The target is glutaredoxin from Endozoicomonas montiporae.

Target sequence: MRITMVKKRMADGLHCKKCIDVQKRLEESGFVSRITHFADYVENDAGSEGALLADYYQVDKAPFFIVEEEGKEARIYTIYFKLVKDVLEKTAA

Starting nanobody, numbered sequentially along the chain: QVQLVEYGGGSVQAGGYLRLSCVASGSISSFNRLGWYRQAPGKERELVASITDFGRTNYADSVKGRFTISRDNAKNTVYLQMNSLKPEDTAVYYCAAHRFHLGFTSYWGQGTQVTVSS

A model of the two together, with the target as the first chain:
């Protein structure tokens, strides 16, 4: 299982407030180690990894999570609690 | 490594049309997304059009209805048909190919100039 977290990086170089809050929740819950890859959606850079992933999966929100398992279609989560309930609590680390 | 080379750029009068080609040195069927970007002097690079490995297309609002992206996997080529060209479309156009499986990999072309005169 691969879990990618896409965070928006604002023009001032800082991550968006929601991205920071969700990152903190991941850290406090002990789930942050379940995230296998972090990608930045850089504001004003359509070639940034996060911007390309958002375009590919048709996501207009940040942060979001891409859950990939062999033999399954990718699952997209834009709501942290839903990721926890459907994926993180359901599967062992 | 895959190399991408853009062809078909040039100068054209407003209202005209051009077709850009992007030829890859290897198979394009393995890429999850192919795209065309453009960059005008003093501006940031912007997405113009993209096509996924399952055929879904996306376009910048400024080009919707005028530009069409397509792909020919047998020729390892991505196309951008540009119709009803405007001076605002003047830019260097870049082809890009992205693979997302087991990590993120991007390949970019060198770019081709498109100039639209009023």
């Amino acid at each position: 299982m691969r879990i990618t977290m896409v965070k928006k990086r604002m023009a001032d170089g800082l991550h968006c407030k929601k991205c920071i809050d969700v990152q903190k929740r991941l850290e406090e819950s002990g789930f942050v180690s379940r995230i296998t890859h972090f990608a930045d959606y850089v504001e004003n850079d359509a070639g940034s990894e996060g911007a390309l992933l958002a375009d590919y999966y048709q996501v207009d929100k940040a942060p979001f999570f891409i859950v990939e398992e062999e033999g399954k279609e990718a699952r997209i989560y834009t709501i942290y609690f839903k990721l926890v309930k459907d994926v993180l609590e359901k599967t062992a680390a | 490594q895959v190399q991408l080379v853009e062809y078909g750029g040039g100068s054209v009068q407003a209202g005209g049309y051009l077709r850009l080609s992007c030829v890859a040195s290897g198979s394009i069927s393995s890429f999850n997304r192919l795209g065309w970007y453009r960059q005008a002097p003093g501006k940031e690079r912007e997405l113009v059009a993209s096509i996924t490995d399952f055929g879904r297309t996306n376009y910048a609002d400024s080009v919707k209805g005028r530009f069409t992206i397509s792909r020919d996997n047998a020729k390892n080529t991505v196309y951008l048909q540009m119709n009803s060209l405007k001076p605002e479309d003047t830019a260097v156009y870049y082809c890009a190919a992205h693979r997302f499986h087991l990590g993120f990999t991007s390949y970019w072309g060198q770019g081709t100039q498109v100039t639209v005169s009023s």

All structures and binding outcomes described here were predicted computationally, and none was measured in an experiment.

## Variant 1: F104E

The mutation F104E replaced a CDR3 phenylalanine that rested against target helix residues E49 and L52. Predicted binding was reduced relative to the starting design, which remained the baseline. The complex could not be modelled reliably. Glutamate probably suited the site poorly because it would cover L52 less well and bring a negative charge toward E49.

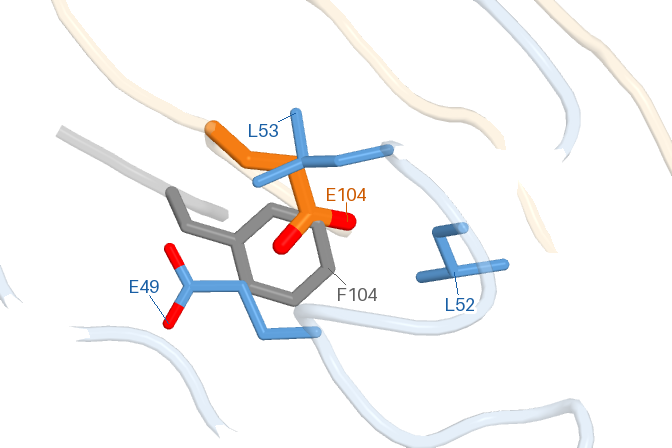
F104E near target E49, L52 and L53, with the old side chain in gray, the new one in orange and target residues in blue. Throughout, dashed lines are the polar contacts of just the one model drawn; the text counts only contacts that most of the models share.

## Variant 2: N58R

In CDR2, N58R changed an asparagine that hydrogen-bonded to target D55. This left predicted binding essentially unchanged, and the mutation was not kept. The arginine lay against D55 and formed a salt bridge with it. Exchanging one polar interaction for another may have gained little once the cost of ordering a long side chain was paid.

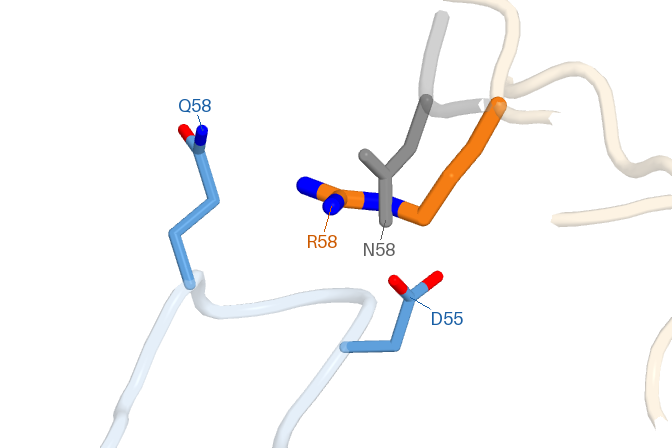
N58R with target D55 and Q58.

## Variant 3: R56F

The binder's R56, also in CDR2, hydrogen-bonded to the backbone of target Y56 and leaned on target Q58. With R56F, predicted binding was reduced, so the baseline stood. No dependable pose emerged. Phenylalanine cannot donate a side-chain hydrogen bond and has no positive charge to complement the acidic surface nearby, and either loss could have mattered.

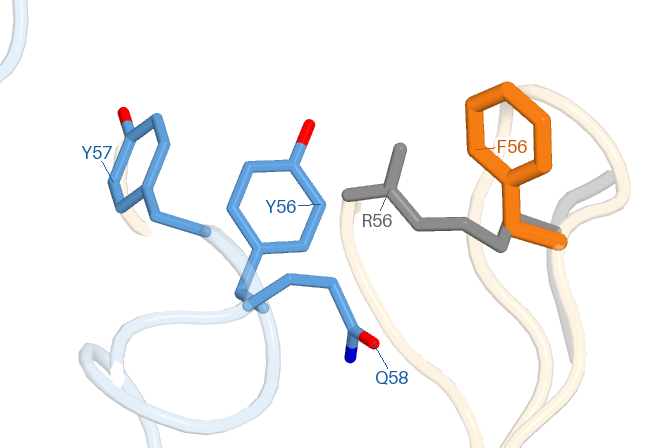
R56F beside target Y56, Y57 and Q58.

## Variant 4: G103E

G103E added an acidic side chain to a CDR3 position that only grazed R2, on a target strand. Predicted binding stayed about the same, and the glycine was retained. The glutamate remained marginal to the interface and formed no salt bridge with R2. The backbone of binder L102 did gain a hydrogen bond to R2, without evident benefit.

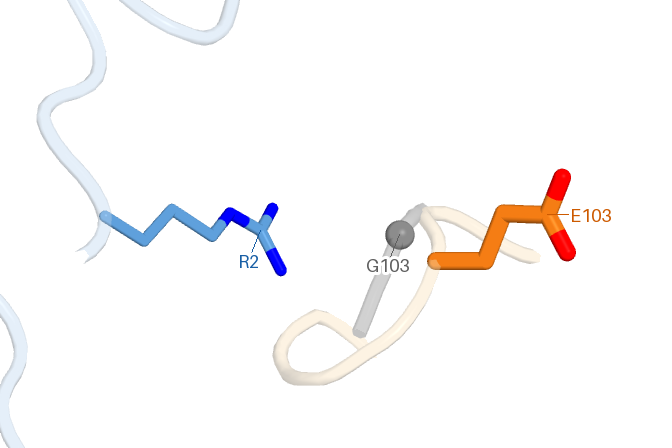
G103E and target R2.

## Variant 5: F104V

F104V put a smaller, branched hydrophobic residue in place of the ring that covered target E49 and L52. The baseline was kept, as predicted binding was effectively unchanged. Valine still reached both residues, suggesting that a nonpolar contact was enough here without an aromatic ring. Elsewhere, binder L102 settled against target R2, while binder R56 lost its hydrogen bond to the backbone of target Y56.

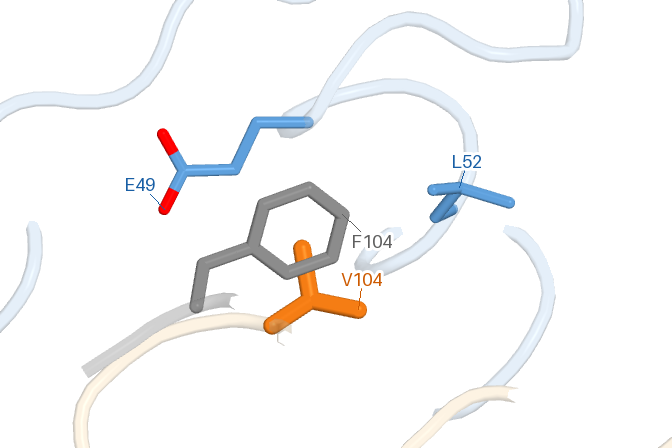
F104V against target E49 and L52.

## Variant 6: R56M

R56M substituted methionine for the CDR2 arginine that engaged the backbone of target Y56 and the neighboring Q58. The result was reduced predicted binding, and the mutation was dropped. The binder's placement became uncertain. Methionine preserves much of arginine's length and flexibility, so this result, together with R56F, pointed to a need for the charged, hydrogen-bonding tip.

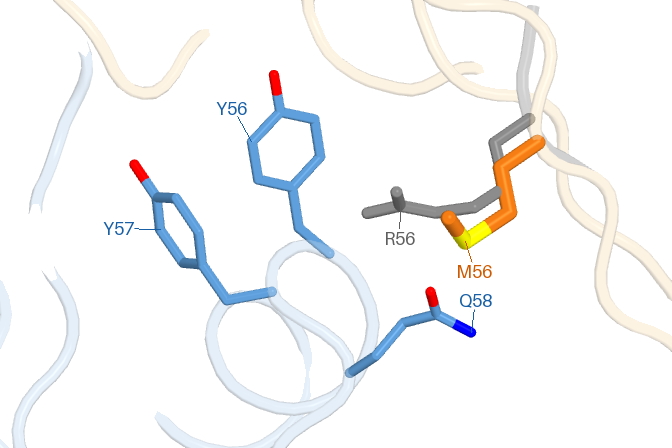
R56M near target Y56, Y57 and Q58.

## Variant 7: N32D/F104Y

N32D/F104Y altered a CDR1 asparagine lying against target Y56 and the CDR3 phenylalanine over target E49 and L52. Predicted binding was reduced, and neither mutation was carried forward. There was no trustworthy model of the new contacts. A new negative charge facing an acidic helix could have been costly, as could a hydroxyl at a nonpolar contact, but the effects could not be separated.

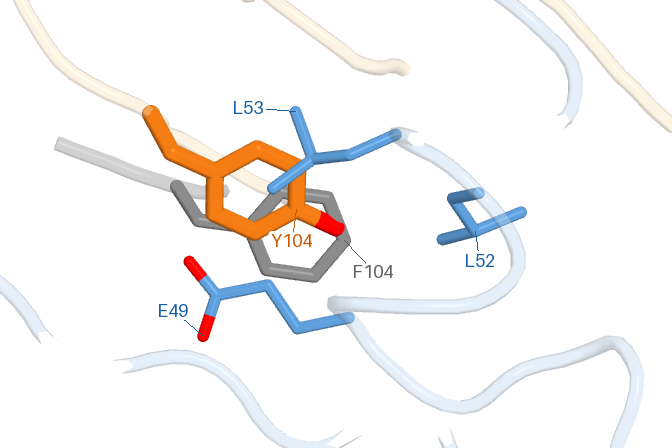
F104Y with target E49, L52 and L53.

## Variant 8: F54V/F104K

F54V/F104K shortened a CDR2 residue that only brushed target Y56 and placed lysine at the contact with target E49 and L52. The pair reduced predicted binding and was discarded. No convincing complex was obtained. Lysine might in principle pair with E49, but a charge could also have compromised the contact with L52. That reading fitted F104E and F104V, although F54V may have contributed.

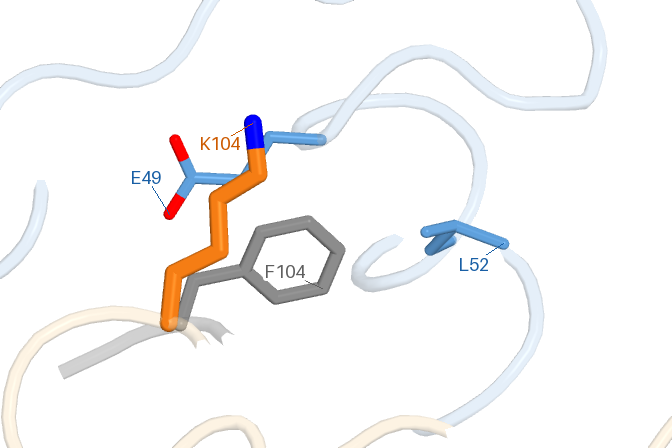
F104K near target E49 and L52.

## Variant 9: S50D

S50D introduced aspartate at a CDR2 serine that made only slight contact with target D55. Predicted binding improved, and this variant became the baseline.

The aspartate itself merely skimmed target L52, and the gains appeared in CDR1. Binder N32 formed a hydrogen bond to target Y56, while binder R33 lay against target L52 and hydrogen-bonded to its backbone. Framework Y37 lost contact with target A46. The benefit was probably indirect, perhaps through repositioning of R33.

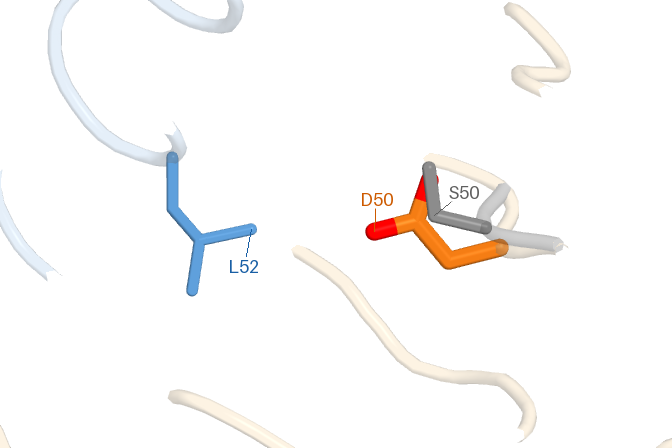
S50D near target L52, with the old binder superimposed on the new pose.

## Variant 10: L102Q

In the new baseline, CDR3 residue L102 made backbone hydrogen bonds to target R2 and E68, and nestled against R2, E68, E69 and E70. L102Q reduced predicted binding and was not adopted. The pose was too uncertain to interpret. Glutamine can make the same backbone bonds, so its side chain may have fitted less well or disturbed the loop, but the contacts did not establish a cause.

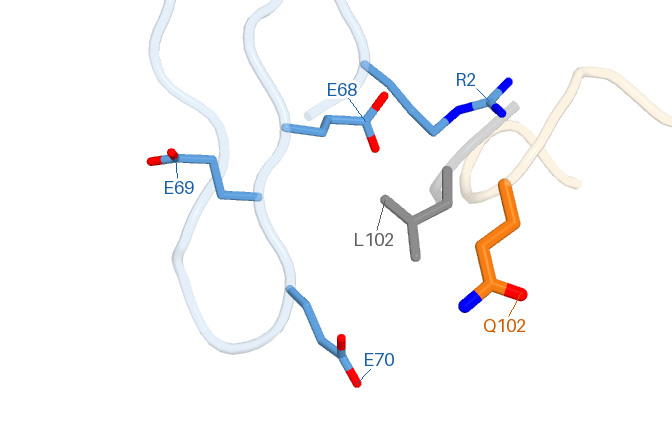
L102Q among target R2, E68, E69 and E70.

## Variant 11: R33I/H101F

R33I/H101F made CDR1 and CDR3 more hydrophobic. Binder R33 had formed a salt bridge with target D55 and a hydrogen bond to the backbone of target L52, lying against both, whereas binder H101 had scarcely reached target E68. Predicted binding was greatly improved, and both mutations entered the baseline.

The binder shifted, bringing I33 against target L52 and Y56, and F101 against that same tyrosine. Binder R56 gained a hydrogen bond to target Q58, and binder Y37 regained target A46. In exchange, binder N32 lost its hydrogen bond to target Y56, and framework Y37 and L47 lost contact with target G47 and A46, respectively. Binder D50 also ended up near the like-charged target D55.

Better burial of the helix's leucine and tyrosine probably outweighed these costs and the lost salt bridge, though neither mutation could be credited alone.

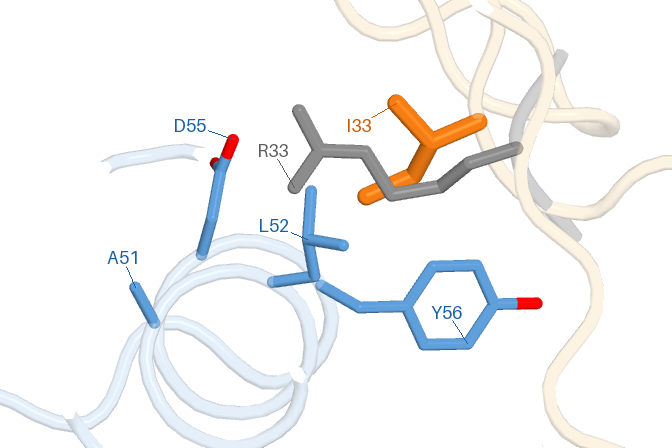
R33I with target A51, L52, D55 and Y56.

## Variant 12: D50S/F100V

D50S/F100V restored the serine where binder D50 now sat close to target D55, and trimmed a CDR3 phenylalanine that spanned target L52, L53 and Y56. This combination improved predicted binding and was carried forward as the baseline.

The pose moved again. Binder S50 made only glancing contact with target D55, and V100 kept target L53 and Y56 while giving up L52. Binder R56 traded its hydrogen bond to target Q58 for a salt bridge with D55, and binder N32 recovered its hydrogen bond to target Y56. Framework L47 replaced Y37 against target A46.

Relief of charge repulsion was a plausible reason, as was a better fit for the smaller valine, but their shares were unresolved. The aspartate that had helped earlier was dispensable in this setting.

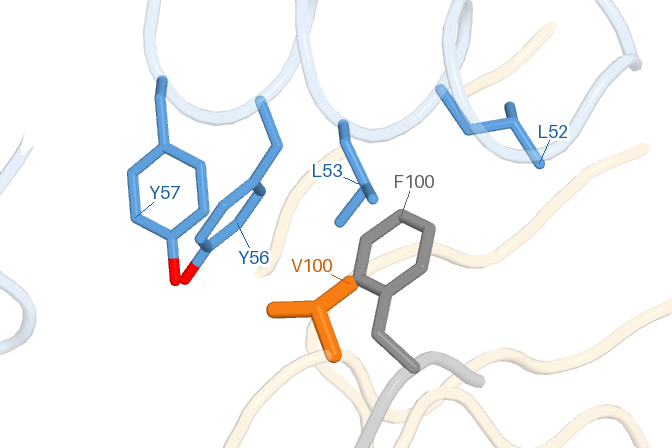
F100V against target L52, L53, Y56 and Y57.

## Variant 13: F54S

F54S removed a CDR2 ring that by now rested on target Y56. Predicted binding was largely unchanged, and the baseline kept its phenylalanine. Serine made no persistent contact with the target. The ring's contribution therefore seemed small, perhaps because other binder residues already surrounded the tyrosine.

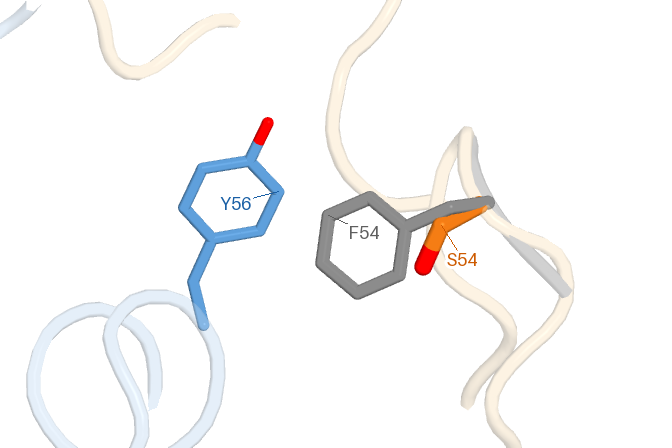
F54S beside target Y56.

## Variant 14: L102K

L102K placed a positive charge where the CDR3 leucine lay along target E68, E69 and E70, with its backbone hydrogen-bonded to E68. No clear change in predicted binding followed, and the mutation was left out.

Lysine preserved the backbone bond but lost the packing and formed no salt bridge. Binder F101 moved from target E68 and A74 to target Y56. General attraction to the acidic loop may have offset the lost contacts, which an uncharged glutamine could not have done, though L102Q was tried on an earlier baseline.

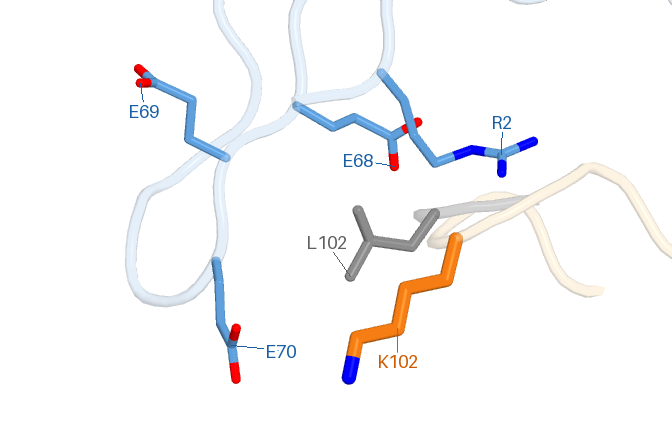
L102K near target R2, E68, E69 and E70.

## Variant 15: D53W/F101I

D53W/F101I changed a CDR2 aspartate that touched and hydrogen-bonded to target Y56, along with the CDR3 ring lying against target E68 and A74. Predicted binding was reduced, so the baseline held.

Binder W53 kept both kinds of interaction with target Y56, while I101 contacted that tyrosine instead of E68 and A74. A similar move by F101 had been tolerated in L102K, so the contacts did not readily explain the decline. Tryptophan's bulk or the loss of the ring at position 101 could have been responsible.

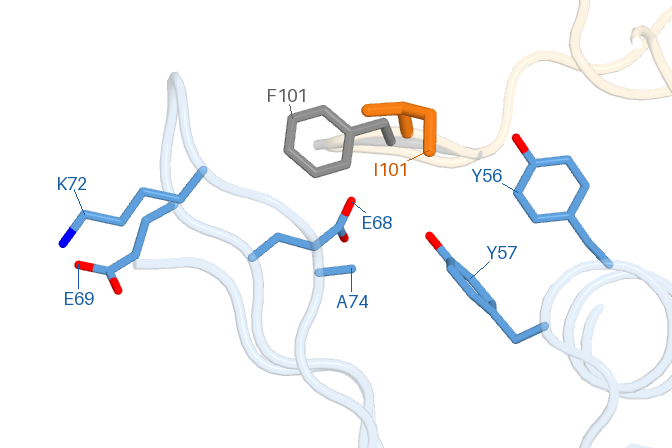
F101I with target Y56, Y57, E68, E69, K72 and A74.

## Variant 16: R56I/F104W

R56I/F104W affected both ends of the target helix. Binder R56 had formed a salt bridge with target D55, hydrogen-bonded to the backbone of target D55 and Y56, and leaned on target Q58. Binder F104 had covered target E49, L52 and L53. Predicted binding was sharply reduced, and both mutations were rejected.

Binder I56 retained only a faint contact with target Q58, while W104 kept E49 and L52 but lost L53. Removing the arginine's polar interactions was a likely cause, consistent with R56F and R56M, although the larger tryptophan may have added to the loss.

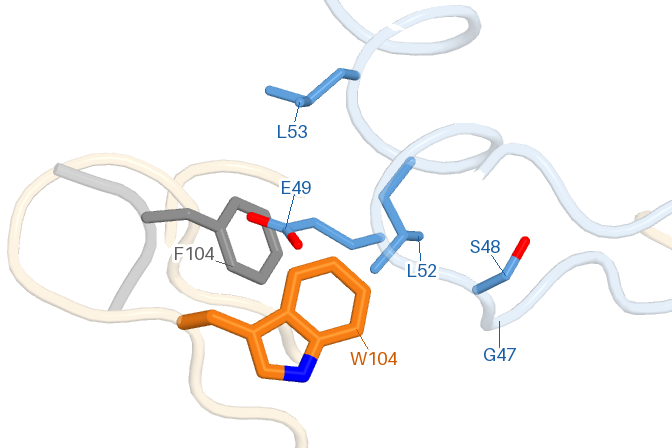
F104W near target G47, S48, E49, L52 and L53.

## The final design

The best design was variant 12, which differed from the start by R33I/F100V/H101F, with position 50 back to serine. Its predicted binding was greatly improved over the starting nanobody, and its interface was modelled with confidence.

Final sequence: QVQLVEYGGGSVQAGGYLRLSCVASGSISSFNILGWYRQAPGKERELVASITDFGRTNYADSVKGRFTISRDNAKNTVYLQMNSLKPEDTAVYYCAAHRVFLGFTSYWGQGTQVTVSS

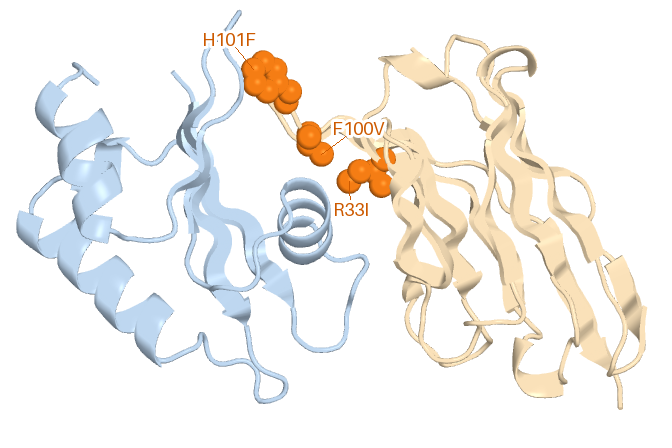
The whole final complex, with the target in pale blue, the binder in pale orange and side chains that differ from the start as orange spheres.

## What the target wants from a binder

The predictions favored nonpolar coverage of the target helix at L52, L53 and Y56. Binder I33, V100 and F104 supplied it, with H98 also against L52, while N32 and D53 hydrogen-bonded to the tyrosine and T52 and F54 lay beside it. Hydrophobic residues at binder positions 33 and 101 arrived together in the largest gain, and F101 ultimately reached target E68 and A74. Position 104 accepted phenylalanine or valine, whereas every variant carrying a charged or larger residue there fared worse, though only glutamate was tested alone.

At the end of the helix, the predictions favored arginine at binder position 56, able to reach target D55 and the nearby backbone. Along the target's E68 to E70 stretch, binder position 102 provided a backbone hydrogen bond and accepted leucine or lysine. The particular substitutions tried singly at binder positions 54, 58 and 103 made little difference.

The predictions argued against nonpolar replacements for binder R56, glutamate at 104 and glutamine at 102. They also suggested caution with an acidic residue at binder position 50 when the pose brings it close to target D55.